# Substitutions in a minibinder against a CheY-like chemotaxis protein

The site on this CheY-like chemotaxis protein from Rhodobacterales posed a problem of mixed chemistry. A helix displayed hydrophobic side chains between arginines, with more charged groups on nearby loops. Covering such a patch is favorable, but stripping water from the charges around it is costly unless they find new partners.

Target sequence: MTLNRVMTVDDDRFDQLAYRRILKKTNAKIDLLPFQYATEALEYLKSPTRRPVDVILLDINMPRMDGFEFLEAAKTELENQIVIMVTTSMDPQDRSRAETFAPVRGYFSKPLTTDDISVIDRLVAQQ

The starting binder was a helical protein of 84 residues: ALREIDAIMEKYPPKEAIKRVKAFQEKHEAFGERYVKAAKAGKFHLIPKSARPMYRAFGNDPEFIAAFKKELKKMLKEALKALQ

The predicted pose of the binder on its target:
Amino acid sequence: MTLNRVMTVDDDRFDQLAYRRILKKTNAKIDLLPFQYATEALEYLKSPTRRPVDVILLDINMPRMDGFEFLEAAKTELENQIVIMVTTSMDPQDRSRAETFAPVRGYFSKPLTTDDISVIDRLVAQQ
Amino acid sequence: ALREIDAIMEKYPPKEAIKRVKAFQEKHEAFGERYVKAAKAGKFHLIPKSARPMYRAFGNDPEFIAAFKKELKKMLKEALKALQ
């Protein structure tokens, strides 16, 4: 398992619990950086004290700043970052739009499965 | 389902928000015994369609269910404190 530090950007407290549970089942020592607001995640990524993360799990539908606005606002900060979209969106245009952002390397439905985590882990390992 | 709770907390004054969250929980039994029992038996048709993915993933996961219920209590406690 190469996933050791994961940022999760999602406004839903219970989806955040789901991320924690599925990731810890695959790596009990995993370090999680949860953010309920994309604006706070953006501030963290701009901070000189930011820690490198192996992957960002990013929701689309969030209040204040949505996932696409986050991707646009953090373009510089994400240049060498793998981002995985994790969402309930049924809109195929959301997938197509997400794929236009260079950091976005995957798109999954909530909740993530162990198969999804295996795909993500392989993406991170290839980096 | 869980986004509905957050929406209620944002839309209504704290006293009304607590009342509505309690009513929502009673109606949907957020990881309550009835739906957890159905999930363990593979009877997902007894679970609301929007909740089925979460119950498929975690309905037989006592650690997750405990964490979920703890977080729900914490959220309700925060809303009650905001009324004071």

Nothing was measured at the bench; all structures and all effects on binding were a model's predictions. Each step applied one or more substitutions to the incumbent, the best design up to that point, and was compared with it. Substitutions always refer to the binder.

1. E71Y, in the binder's fourth helix, made predicted affinity fall sharply. The glutamate had rested against target R13, F14 and L17, where a charged residue met the hydrophobic patch. The tyrosine variant could not be placed reliably on the target, so its contacts were unknown. A bulky ring may have fitted poorly where a slimmer, acidic side chain had lain.

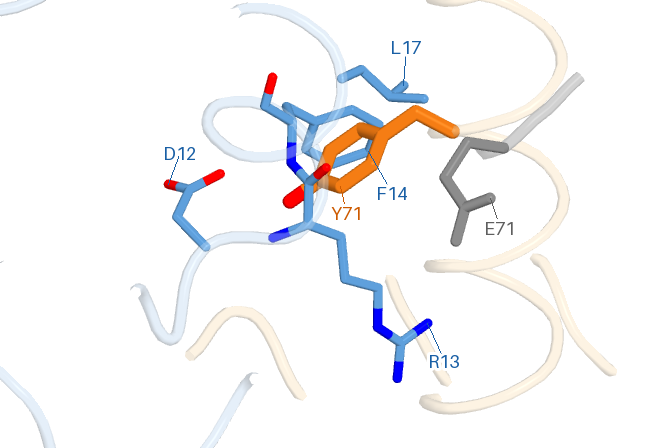
E71Y overlaid on the incumbent's pose, with the old side chain in gray, the new one in orange and target D12, R13, F14 and L17 in blue. Dashes in these pictures mark polar contacts in a single prediction; some don't hold up in repeat predictions, and the text doesn't count them.

2. L2N and D61Y together ranked far lower. Binder L2, in the first helix, had touched target F14, while D61, in a loop, had formed salt bridges with target R21 and K25. No dependable binding geometry emerged for the variant. It gave up a hydrophobic side chain and a negative charge at once, and either loss could have mattered.

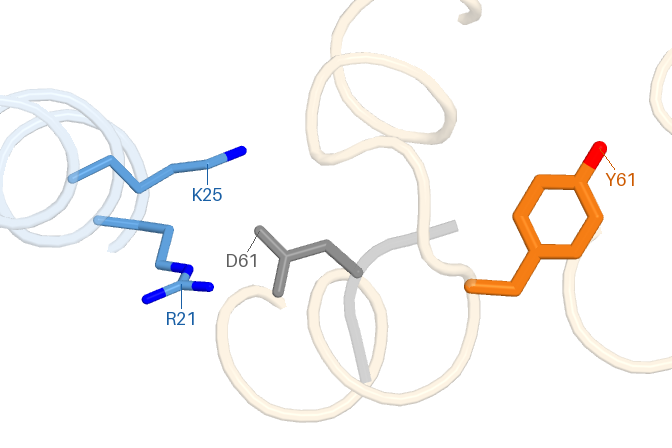
D61Y overlaid on the incumbent's pose, beside target R21 and K25.

3. With F58Y and E63Q, predicted affinity was much lower. Binder F58, in the third helix, had lain against target A18 and R21, and E63, in the fourth, had paired with the same arginine. The substitutions added a hydroxyl to the ring and neutralized the acid. Losing the salt bridge was a plausible cost, but the modelled complex was uncertain and neither substitution was tested alone.

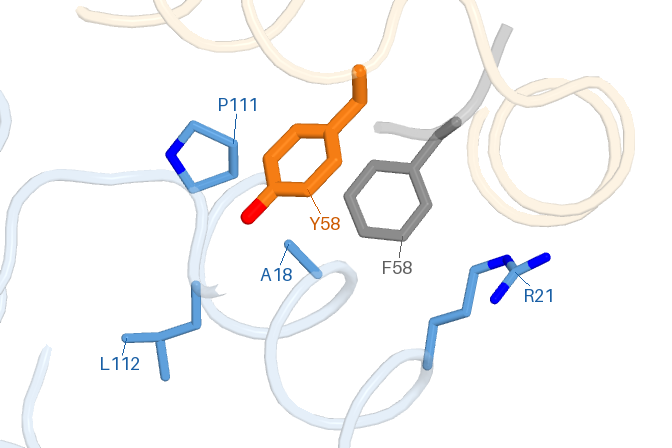
F58Y with target A18, R21, P111 and L112.

4. The combination of L2V, E10Y and D61A ranked far below the incumbent. Valine shortened the side chain that had reached target F14, and alanine removed the charge facing target R21 and K25. Binder E10, in the first helix, had made no lasting contact. Without a trustworthy structure, the loss could not be divided among the three.

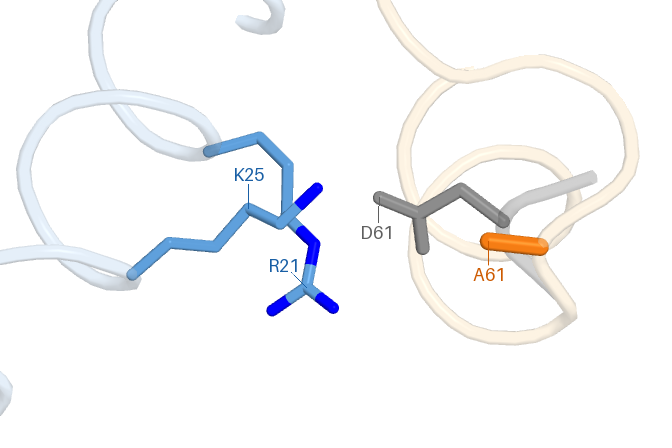
D61A superimposed on the incumbent's pose, near target R21 and K25.

5. L2K with D61G brought a steep fall in predicted affinity. Lysine put a positive charge where leucine had met target F14, and glycine removed the acid that had paired with target R21 and K25. Glycine also permits more backbone motion, which might have loosened the loop, although the variant's placement was too uncertain to show this.

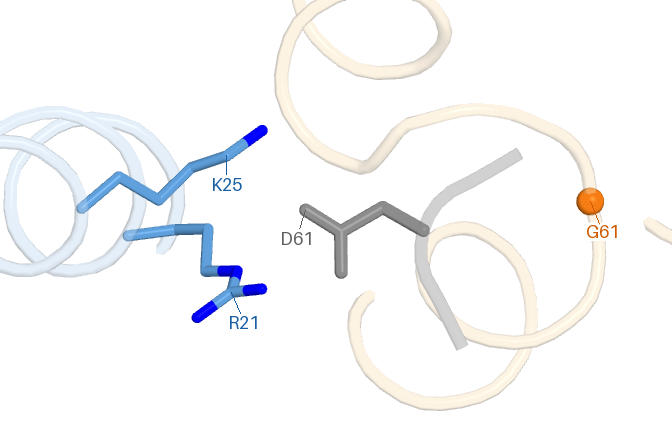
D61G overlaid on the incumbent's pose, with target R21 and K25.

6. L2E, R3K and F68M, made together, ranked lower. Binder position 2 exchanged its contact with target F14 for a salt bridge to target R13. Binder R3 had sat near the like charge of target K110, whereas K3 had no regular partner. In the fourth helix, M68 still touched target F14, and binder M54 gained a contact with target A18. These mostly reasonable contacts did not explain the decline.

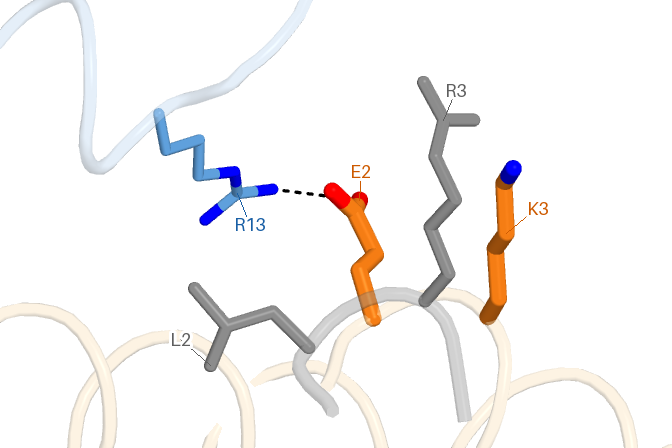
R3K and L2E near target R13, with the old binder laid onto the new pose.

7. When D61G was paired with E78W, predicted affinity fell a long way. Both acids had formed salt bridges, D61 with target R21 and K25, and E78, in the fourth helix, with target R13. The model found no convincing arrangement for the variant, perhaps because charge pairing had been removed at both ends of the patch. The starting design remained the incumbent.

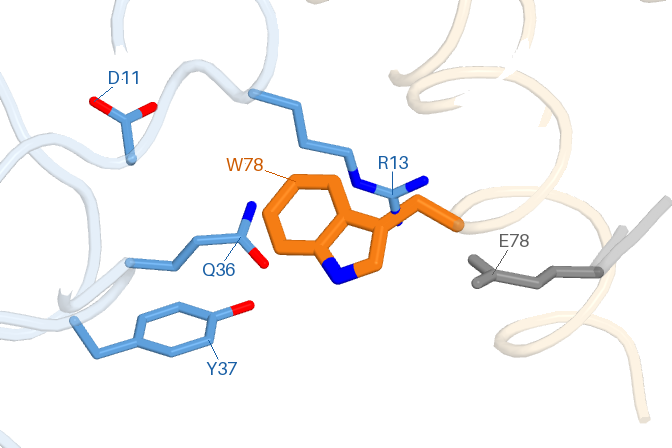
E78W overlaid on the incumbent's pose, with target D11, R13, Q36 and Y37.

8. L2E and F31E ranked higher, and both were carried forward. In place of leucine's contact with target F14, binder E2 lay along target R13, forming a salt bridge and a hydrogen bond to its backbone. Binder position 31, in the second helix, had no persistent contact before or after. The new pairing was an attractive explanation, but L2E had also appeared in step 6, and an indirect contribution from F31E could not be excluded.

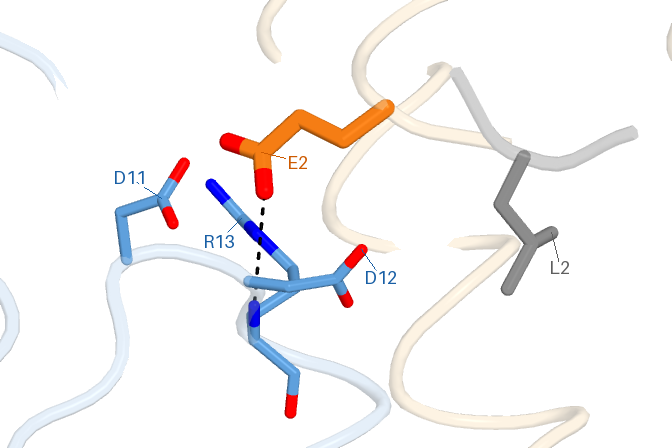
L2E beside target D11, D12 and R13, with the old binder laid onto the new pose.

9. With E2Q, F58Y and F68M, predicted affinity rose, and this variant became the incumbent. Binder Q2 only grazed target R13, giving up the salt bridge. Y58 kept the ring's contacts with target A18 and R21, reached target P111 and hydrogen-bonded to the A18 backbone, while M68 stayed on target F14. Elsewhere, binder H28 met target F14, binder A67 met target L17, and binder M54 left target P111. The broader coverage may have helped, though no single substitution could be credited. F58Y and F68M had each appeared in a lower-ranked variant, which showed how little a combined result said about its parts.

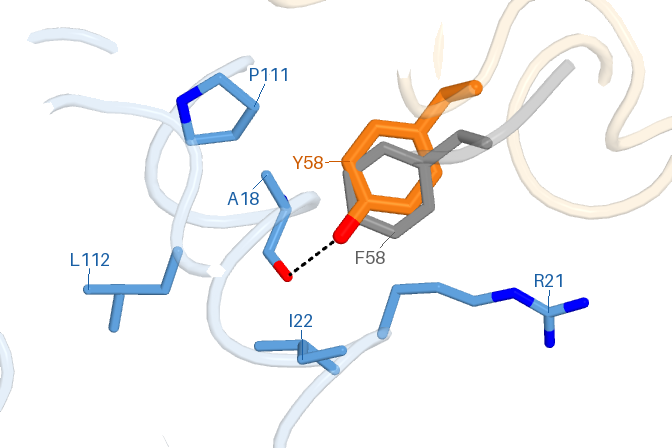
F58Y among target A18, R21, I22, P111 and L112.

10. R3L and E71G ranked far lower. In the new incumbent, binder R3 formed a salt bridge with target D11 and a hydrogen bond to the backbone of target N61, and binder E71 had added a salt bridge with target R13 to its packing. Neither replacement side chain could supply those polar interactions, a likely reason why no reliable complex was predicted.

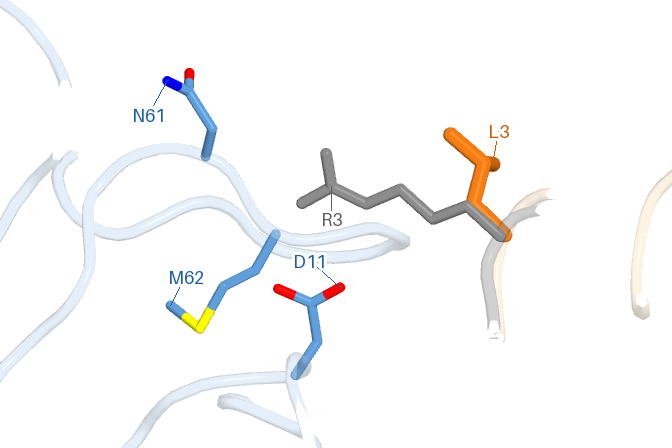
R3L superimposed on the incumbent's pose, with target D11, N61 and M62.

11. Y58E alone lowered predicted affinity greatly. The tyrosine had spanned target A18, R21 and P111, and the variant had no well-defined position on the target. Glutamate might seem a natural partner for the arginine, but this location apparently called for a broad aromatic surface, which both phenylalanine and tyrosine had offered.

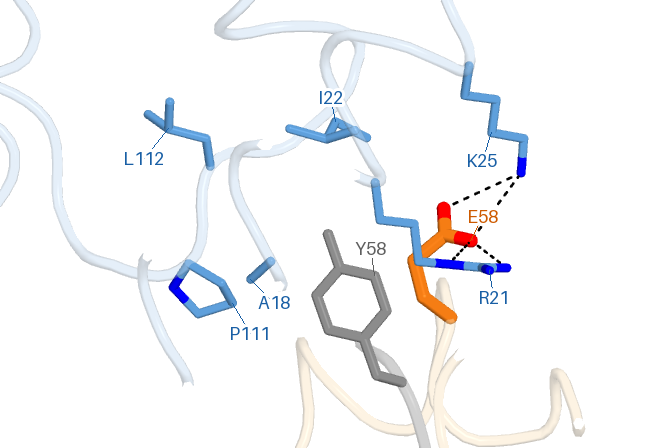
Y58E with target A18, R21, I22, K25, P111 and L112.

12. For E63D, E71N and M75W, predicted affinity was far lower. Aspartate kept the charge facing target R21 but shortened its reach, and asparagine removed the charge paired with target R13. Tryptophan put a large, rigid ring where methionine, in the fourth helix, had lain over target R13 and F14. Any of these could have spoiled the fit, and the structure was too doubtful to distinguish them.

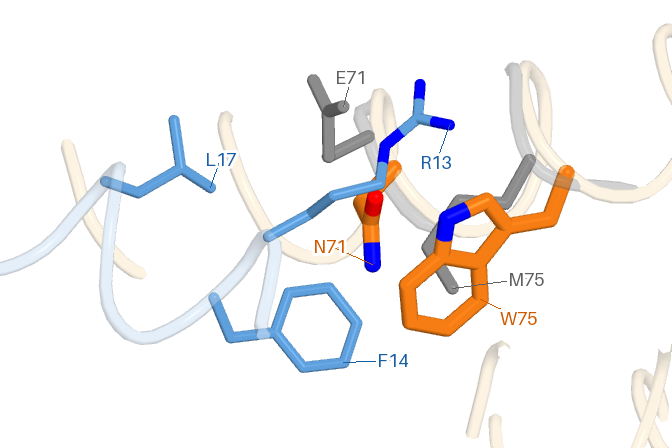
E71N and M75W overlaid on the incumbent's pose, beside target R13, F14 and L17.

13. The single substitution E71W ranked far below the incumbent. Like tyrosine in step 1, tryptophan left the binding geometry unresolved. Glutamate probably suited this position because its methylene groups could lie against target F14 and L17 while its carboxylate met target R13. That reading also fitted the glycine and asparagine variants, although those carried other substitutions.

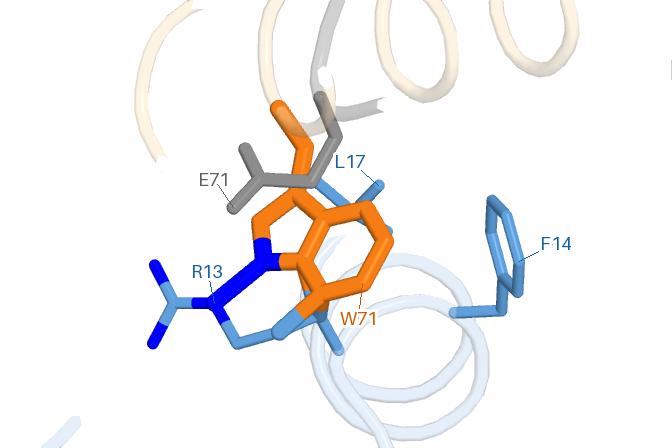
E71W with target R13, F14 and L17.

14. L76V, in the fourth helix, raised predicted affinity and was kept. Neither leucine nor valine made a sustained contact with the target, and the only contact lost was the packing of binder L72 against target F14. The contacts did not account for the gain; a small adjustment among the binder's helices was one possibility.

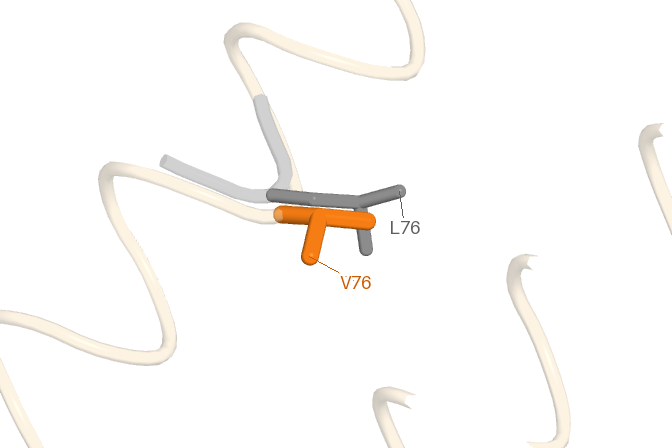
L76V, with no target residue close enough to be drawn.

15. A41E left predicted affinity about the same, and the incumbent retained its alanine. This position in the second helix had no regular contact with the target in either form, so the added charge presumably had little to act on.

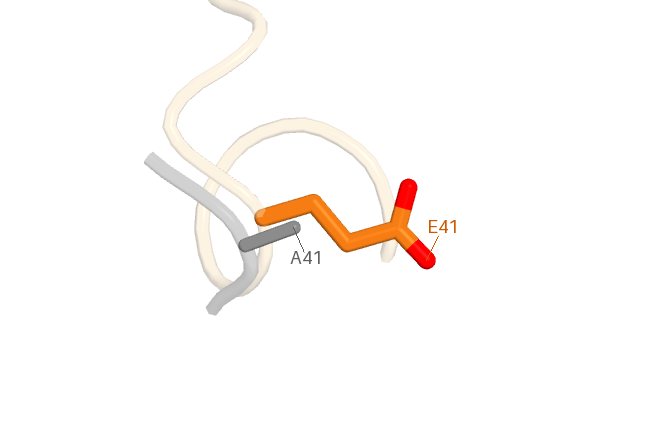
A41E, with no target residue near enough to appear.

16. L72Y with E78S ranked much lower. Tyrosine, like the leucine before it, only brushed target F14, while serine lost the salt bridge to target R13. Binder A1 and H28 also came away from target F14. Binder K74 no longer sat near the like charge of target R13, but any relief seemed to be outweighed. As in step 7, the loss of E78 was a suspect without being isolated.

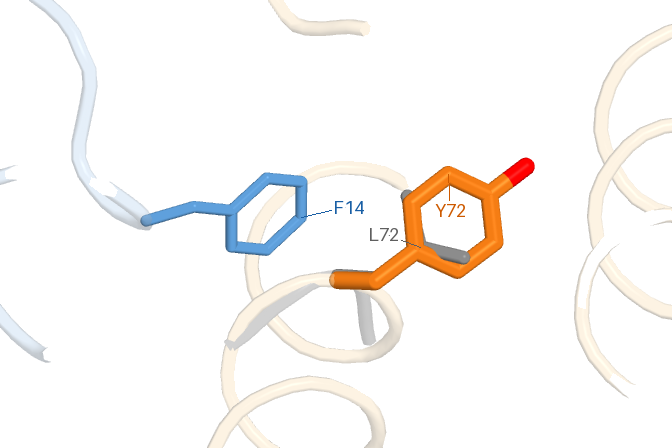
L72Y beside target F14.

17. After F64R, E71D and K74R, all in the fourth helix, predicted affinity fell steeply. Binder F64 had covered target L17, A18 and R21, so arginine brought a positive charge to a largely nonpolar spot beside another arginine. Aspartate shortened the acid paired with target R13, and R74 preserved a like charge at a position near it. These were plausible liabilities, but no credible complex was available to check them.

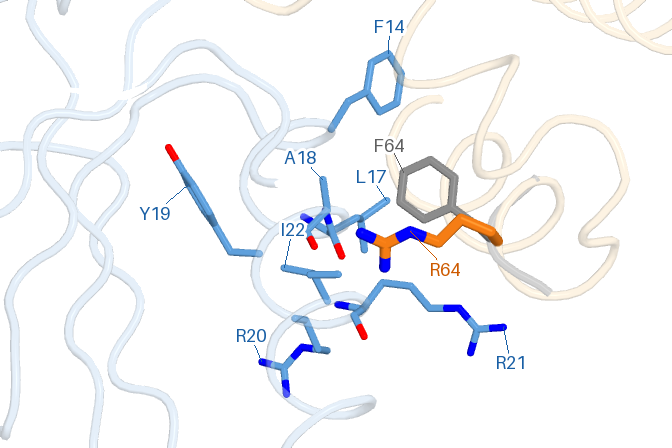
F64R overlaid on the incumbent's pose, with target residues including F14, L17, A18 and R21.

18. D61Q on its own ranked lower. In the incumbent, the loop aspartate formed a salt bridge with target R21, and glutamine replaced this with a hydrogen bond. The neutral amide still reached its partner, which suggested that the negative charge itself was useful.

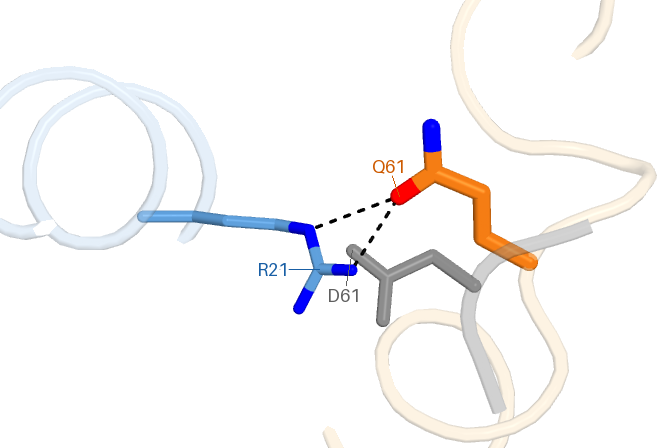
D61Q beside target R21.

19. With D61A, predicted affinity was lower, and the incumbent stood. Alanine scarcely reached target R21 and could form no salt bridge, again pointing to the value of the acid. The decline was milder than in step 4, but that variant had carried other substitutions and was compared with a different incumbent.

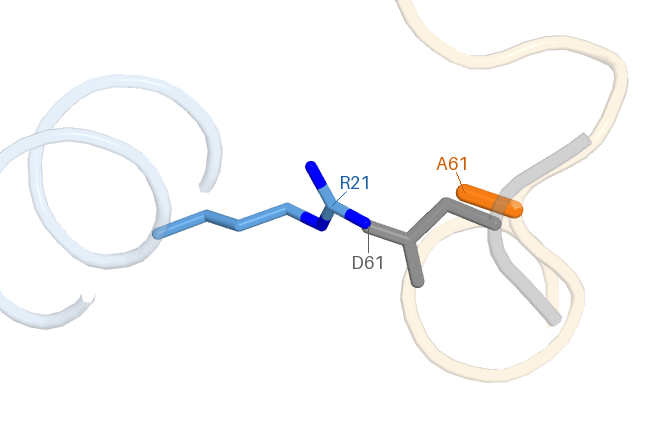
D61A beside target R21.

The best design overall came from step 14 and ranked far higher than the start. It carried L2Q, F31E, F58Y, F68M and L76V, and its interface was predicted with confidence.

Final sequence: AQREIDAIMEKYPPKEAIKRVKAFQEKHEAEGERYVKAAKAGKFHLIPKSARPMYRAYGNDPEFIAAMKKELKKMVKEALKALQ

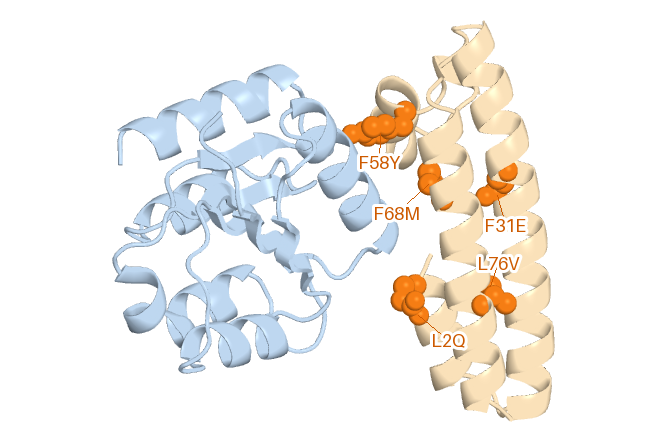
The final complex, with the target in pale blue, the binder in pale orange and the side chains that differ from the start as orange spheres.

The predictions favored a binder that covered the target's hydrophobic patch and met the flanking arginines with acids. Aromatic rings at binder positions 58 and 64 together covered target L17, A18, R21 and P111, assisted by binder M54 and A67. Methionines at 68 and 75, with binder A1 and H28, surrounded target F14. At the edges, binder D61 and E63 paired with target R21, binder E71 and E78 with target R13, and binder R3 with target D11.

Single substitutions gave the clearest support for glutamate at 71, an aromatic ring at 58 and aspartate at 61. They also favored valine over leucine at 76, for reasons the contacts left open. Evidence for the other positions came from combined substitutions or modelled contacts alone. The predictions argued against bulky rings at 71, an acid at 58 and neutral residues at 61 and, more tentatively, against a positive charge at 64 or the removal of the acids at 63 and 78.